Side-chain changes in a minibinder against a Clostridium botulinum phage protein

The target is a phage protein from Clostridium botulinum.

Target sequence: MTTKSKIVYHNPITEQDMTKSEYSLFVKALQFQKKYFQDIEDVILMNVSEEARKFIPETSVNFYEWKFNVVDKNDNFTGECSGFWKVINIVPSRINNRILLHEMIHAYESMLSDYKIEHEYLIVKLYQKLLSKIPNIIEIIEVDIDRDNREHTVFFLLKSLDIDLELRLPIGSIYGYGREELYKK

Starting binder sequence: MRRRRRRKRRLTAKELLQIFDLVRKNIGTDDPEIKKAIRKQIIQILRAVYDGLDDDDEDFAFWYKLLE

Computed backbone of the complex, before any changes:
Amino acid sequence: MTTKSKIVYHNPITEQDMTKSEYSLFVKALQFQKKYFQDIEDVILMNVSEEARKFIPETSVNFYEWKFNVVDKNDNFTGECSGFWKVINIVPSRINNRILLHEMIHAYESMLSDYKIEHEYLIVKLYQKLLSKIPNIIEIIEVDIDRDNREHTVFFLLKSLDIDLELRLPIGSIYGYGREELYKK
Amino acid sequence: MRRRRRRKRRLTAKELLQIFDLVRKNIGTDDPEIKKAIRKQIIQILRAVYDGLDDDDEDFAFWYKLLE
């Protein structure tokens, strides 16, 4: 029998705690975790021993302890992520896959704050993966750096581009919620 | 479970772009000695932002695999 432990969650979110819309987002987030964020989870777990894994449920990269809210805020706001509270909020008029994926990148970067070497490794791994697929990637990175956007790091940019390619979306779709002007120059 | 390496500061934009240039050069060569030298240069940049790193540190073992 394998002794590998599953991630154990201390405060799992259940269907009883959610509205129908919130549950729909939660289910989508679990599906997206498997499809688009396994690379990040694989790197985080690469250096974790079997013994240590039974003591890491609080640092899980899965969203079973994350709360997904549909919030009634004014239209100045599309979505947000708080890593401290483990919360993703989305405005009802803006529920779509691109916004959820955008906020999930923030959530993973927040989780990576405890895995700083892995975080920088992922930046380089993403760049290496994307270099052959996006010929002008260095110019895109340089424009992003010049903006000095503290909410959207180079990690965020590269992961958003990775997801754009997986979904066959125009470059910039996940980063900008479809505000393509961020990538037209 | 090992404690995570303490970062003194963030990589600067210049340091990050230097790393990206080195990655491009690593991909562009098949010479294992040049690849090894490039990996050491990347690690040297990372030493500037982390306490106590050296070439033999197991925390960098996965970096050496990435750039092989």

All structures and binding effects described here are predicted by computation and should not be taken as experimental results.

The first variant carries p.Leu67Phe in the binder's third helix, where leucine makes no stable contact with the target. Compared with the running best, here the starting design, predicted binding is a tie. The phenylalanine only grazes target Val124, and binder Ile19 also gains contact with that valine. The ring probably lies too far out to matter, and the change is dropped.

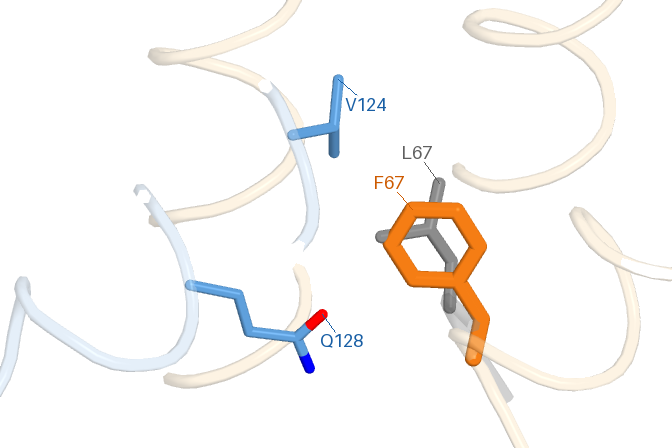
Binder change p.Leu67Phe near target Val124 and Gln128, with the old side chain in gray, the new one in orange and target residues in blue. Here and below, any dashes link polar atoms that lie close in one sampled model; the description keeps to bonds found in a majority of the models.

The next variant combines p.Arg4Ile and p.Leu66Tyr. Binder Arg4, in a loop, brushes target Asp114 and Tyr115, while third-helix Leu66 rests against target Tyr121, Val124, Lys125 and Gln128, with a backbone hydrogen bond to the last. With both changes, the complex is predicted to form about as readily. Ile4 has no lasting contact, but Tyr66 keeps all of leucine's partners and hydrogen-bonds to Gln128, suggesting room for a ring. Neither change is kept.

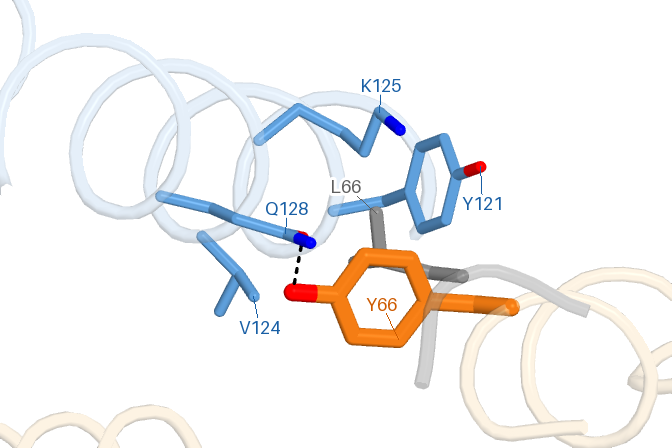
Binder change p.Leu66Tyr beside target Tyr121, Val124, Lys125 and Gln128.

The change p.Phe20Tyr alters a first-helix residue nestled among target Ile123, Tyr127, Ile138, Ile141 and Val154. Versus the running best, this variant is predicted to bind far worse, and the model cannot place it reliably. Tyrosine adds only a hydroxyl, which this hydrophobic pocket probably has neither the space nor the hydrogen-bond partner to accept. Phe20 stays.

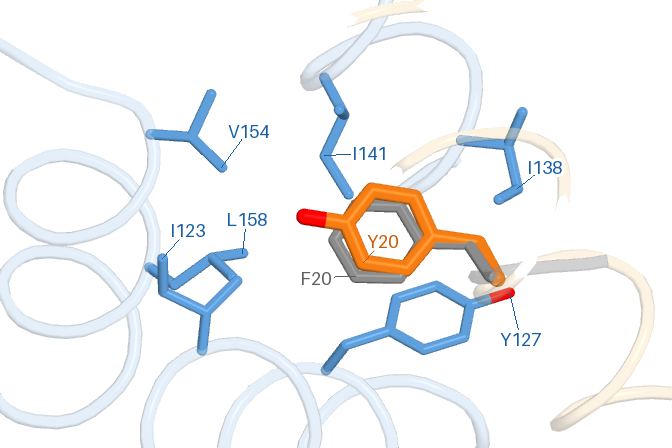
Binder change p.Phe20Tyr among target Ile123, Tyr127, Ile138, Ile141, Val154 and Leu158.

One helical turn along, p.Val23Glu replaces a valine lying against target Tyr127 and Gln128. Predicted recognition of the target is far poorer than in the running best, with no dependable bound arrangement. A likely cause is the cost of stripping water from a carboxylate where a small nonpolar group sat. Val23 is retained.

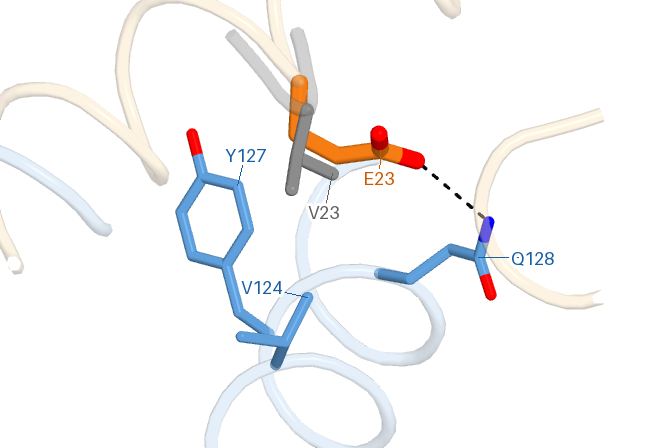
Binder change p.Val23Glu near target Val124, Tyr127 and Gln128.

The neighbouring change, p.Arg24Gln, removes an arginine that leans on target Leu131. In predicted binding, variant and running best are level. Glutamine keeps the contact, so the carbon portion of the side chain may matter more than its charge. The change is not adopted.

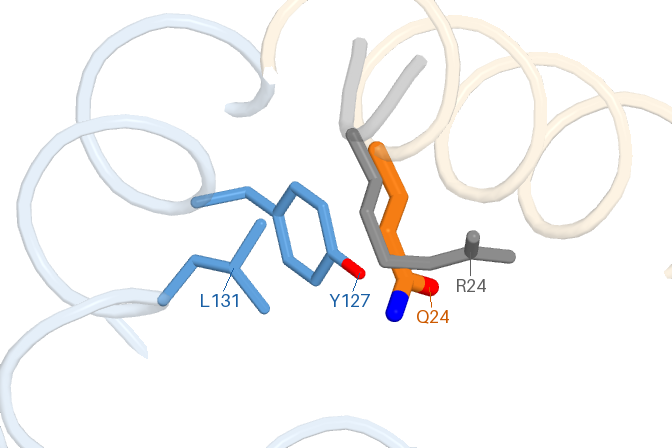
Binder change p.Arg24Gln near target Tyr127 and Leu131.

Also in the first helix, p.Leu17Glu replaces a leucine touching target Glu142 and Ile145. If the binder undergoes this change, its complex is expected to form about as readily. Glutamate merely skims Ile145, and other contacts shift: binder Arg24 gains a hydrogen bond to target Tyr127, for example, while binder Tyr50 loses its own to target Glu120. Position 17 may be exposed enough to tolerate a charge, but leucine stays.

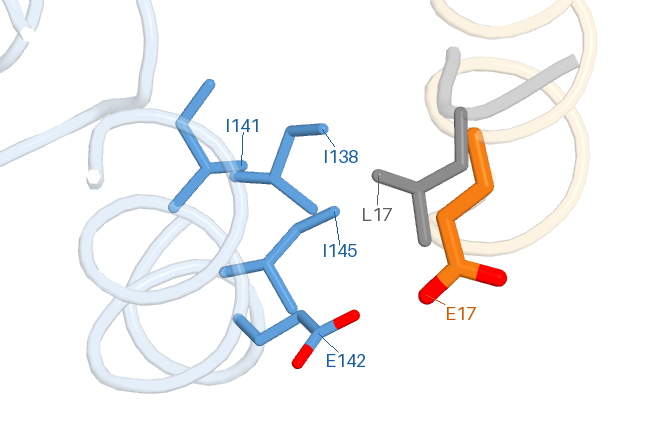
Binder change p.Leu17Glu near target Ile138, Ile141, Glu142 and Ile145.

The change p.Leu66Phe returns to the leucine lying across target Tyr121, Val124, Lys125 and Gln128. This variant is predicted to bind about as well as the running best. Phenylalanine covers the same residues without the backbone hydrogen bond, suggesting that the bond is dispensable and the extra bulk brings little. Leu66 remains.

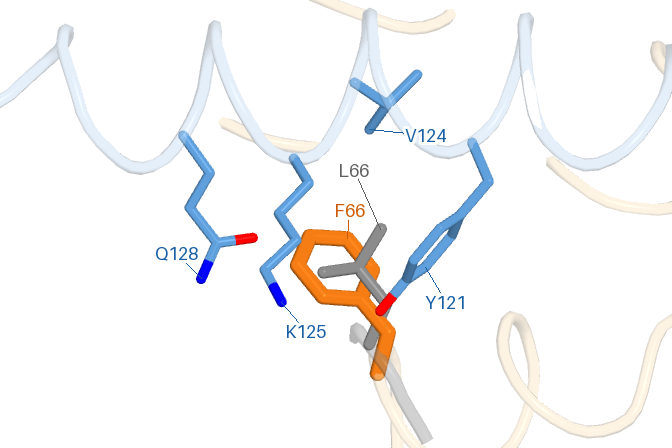
Binder change p.Leu66Phe beside target Tyr121, Val124, Lys125 and Gln128.

Another variant pairs p.Phe20Tyr with p.Leu46Met. Binder Phe20 occupies the hydrophobic pocket, whereas Leu46, in the second helix, makes only glancing contact with target Glu120. Modelled recognition is far poorer than in the running best, and no trustworthy complex emerges. Tyr20 does this by itself, so the result says little about methionine beyond its failure to compensate. Both changes are discarded.

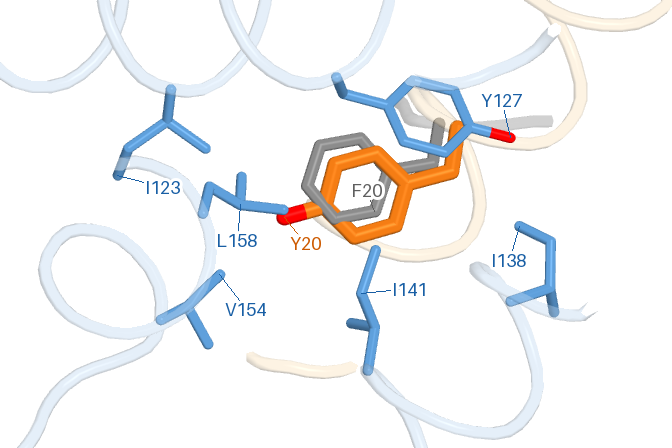
Binder change p.Phe20Tyr with target Ile123, Tyr127, Ile138, Ile141, Val154 and Leu158.

In the loop preceding the first helix, p.Leu11Phe alters a residue resting on target Glu120. The predicted binding comparison gives neither design the advantage. The ring keeps that contact, while binder Leu66 loses its backbone hydrogen bond to target Gln128. With no new partner, the larger side chain apparently has little to offer, and it is not kept.

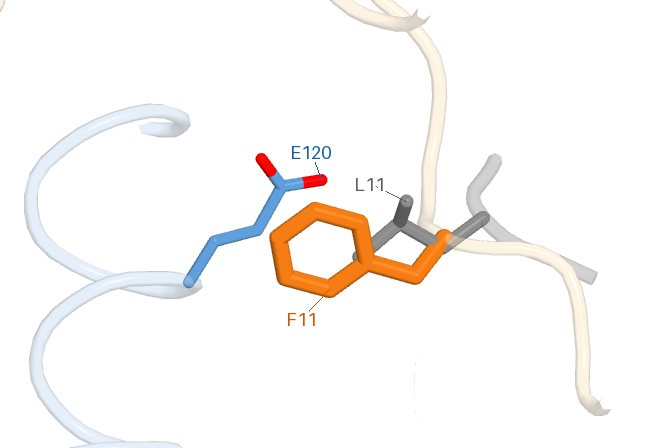
Binder change p.Leu11Phe beside target Glu120.

The changes p.Arg24His and p.Leu66Gln come together, affecting the binder's contact with target Leu131 and its contacts with target Tyr121, Val124, Lys125 and Gln128, respectively. The complex is predicted to form far less readily, and its geometry is uncertain. Since position 66 accepts aromatic rings, lost hydrophobic surface there is a plausible cause, but neither change is tested alone and histidine may contribute. Both are set aside.

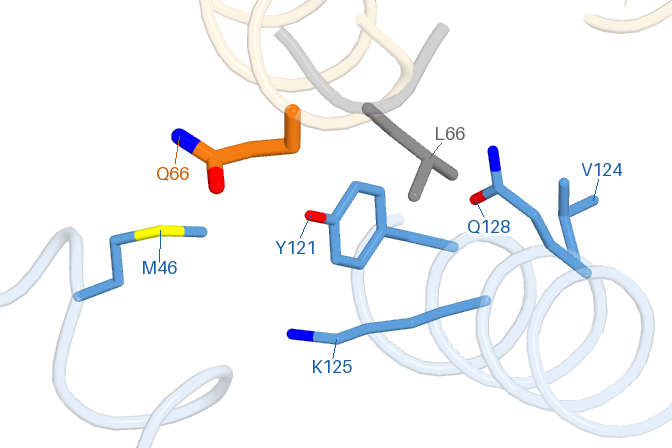
Binder change p.Leu66Gln, overlaid on the earlier design's pose, with target Met46, Tyr121, Val124, Lys125 and Gln128.

The following variant combines p.Tyr50Phe and p.Trp63Phe. Binder Tyr50, in a loop, touches target Ile117 and hydrogen-bonds to Glu120, while third-helix Trp63 sits against target Glu120, Tyr121 and Val124. Versus the running best, the variant is predicted to bind better. Phe50 gives up the hydrogen bond but packs against Lys116, Ile117 and Glu120, and Phe63 keeps tryptophan's partners. Binder Leu16, Leu17 and Leu46 also gain contacts with target Ile145, Ile138 and Glu120, respectively. The smaller rings may let the helices settle more closely, though their contributions cannot be separated. This variant becomes the running best.

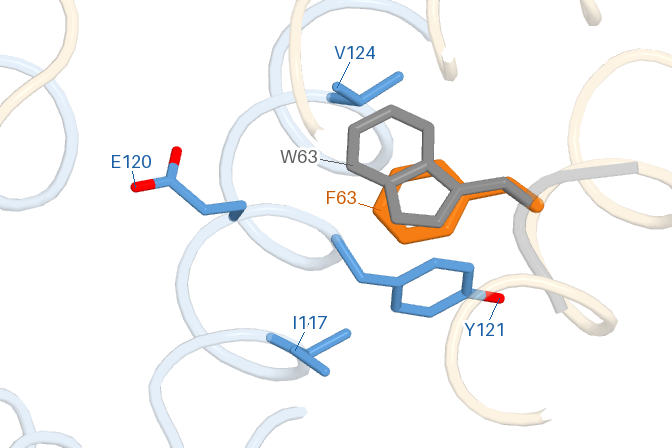
Binder change p.Trp63Phe near target Ile117, Glu120, Tyr121 and Val124.

On this background, p.Ala13Lys lengthens a first-helix residue that touches target Ile145. Predicted recognition is about equal to that of the running best. Lysine keeps the contact and forms a salt bridge with target Asp146, while binder Leu17 loses target Ile138. An ion pair exposed to water often contributes little, which may apply here. Ala13 stays.

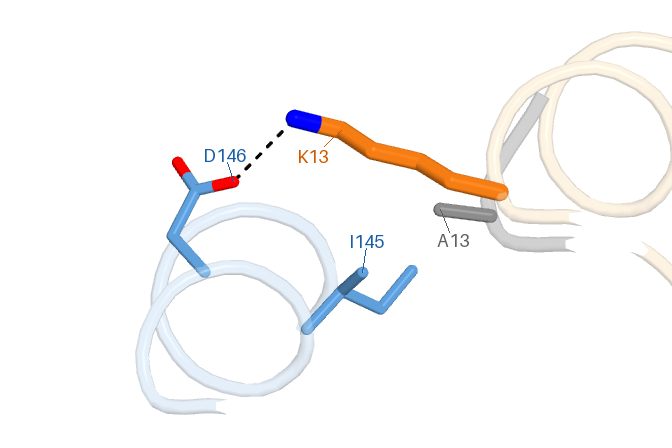
Binder change p.Ala13Lys beside target Ile145 and Asp146.

In the third helix, p.Phe62Trp enlarges a ring that meets target Met46, Asn47, Ile117 and Tyr121. Against the running best, computed binding is a draw. Tryptophan adds contact with target Glu118 and a hydrogen bond to Asn47, while binder Arg4 loses target Asp114. The site seems to accommodate either ring, and Phe62 is retained.

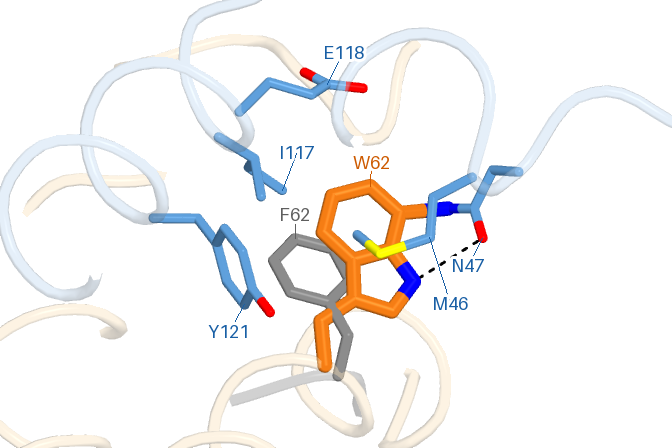
Binder change p.Phe62Trp among target Met46, Asn47, Ile117, Glu118 and Tyr121.

The changes p.Leu17Phe and p.Asp59Glu are made together. Binder Leu17 now touches target Ile138 and Ile145, and the loop residue Asp59 touches target Ile117. With this pair, the complex is expected to form less readily. Glu59 keeps its contact and Phe17 additionally reaches target Ile141 and Glu142, but binder Leu16 loses target Ile145 and binder Phe20 loses target Val154. The ring may crowd its neighbours out of position, although an effect of Glu59 cannot be excluded. Neither is carried forward.

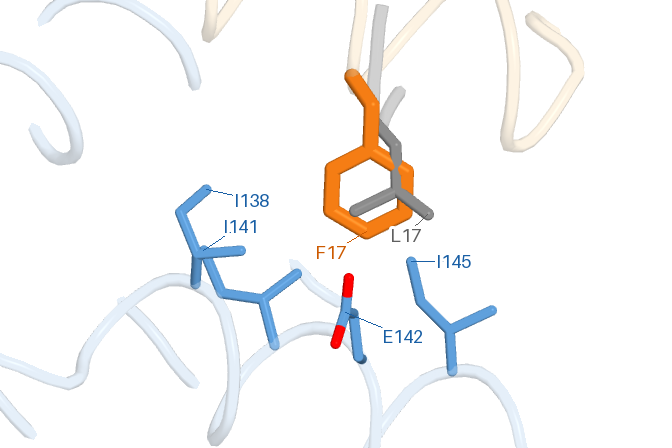
Binder change p.Leu17Phe near target Ile138, Ile141, Glu142 and Ile145.

The change p.Leu46Tyr replaces the second-helix leucine that now rests on target Glu120. This variant is predicted to bind better than the running best. Tyrosine touches the same glutamate, while binder Leu16 and Leu17 lose target Ile145 and Ile138, so the contacts do not explain the gain. The ring might cover Glu120 more fully or brace the binder's fold. Tyr46 joins the running best.

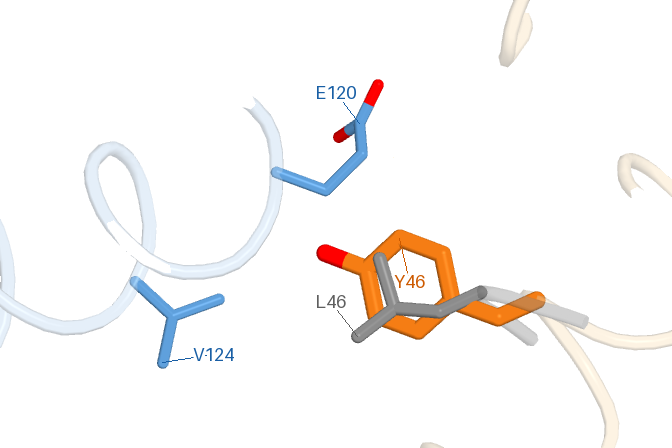
Binder change p.Leu46Tyr near target Glu120 and Val124.

In the first helix, p.Ile27Val shortens a side chain touching target Gln128. Modelled recognition is much the same as in the running best. Valine contacts both Gln128 and Leu131 of the target, suggesting that either branched side chain suffices. Ile27 is kept.

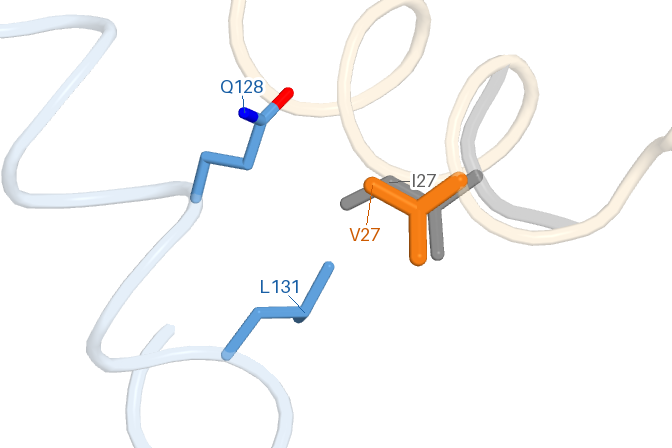
Binder change p.Ile27Val beside target Gln128 and Leu131.

The best design overall thus carries p.Leu46Tyr, p.Tyr50Phe and p.Trp63Phe. It is predicted to bind far better than the starting design, with a confidently modelled interface.

Final binder sequence: MRRRRRRKRRLTAKELLQIFDLVRKNIGTDDPEIKKAIRKQIIQIYRAVFDGLDDDDEDFAFFYKLLE

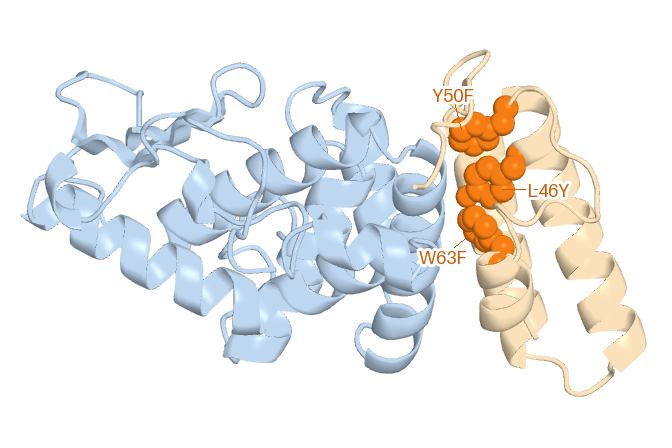
The final complex, with the target in pale blue, the binder in pale orange and side chains that differ from the start as orange spheres.

For this target, the predictions favor a largely nonpolar binding face. Its anchors appear to be binder Phe20, in the pocket formed by target Ile123, Tyr127, Ile138, Ile141 and Val154, and a small hydrophobic residue at binder position 23, against target Tyr127 and Gln128. Along the target surface from Lys116 to Gln128, the predictions favor Tyr46 and the pair Phe50 and Phe63 in the binder, with phenylalanine or tryptophan at 62 and leucine or an aromatic ring at 66. They argue against a hydroxyl on the ring at 20, a carboxylate at 23, and the combinations of His24 with Gln66 and Phe17 with Glu59. Extra polar bonds from binder positions 13 and 62 bring no clear predicted gain, so nonpolar fit appears to be the better guide.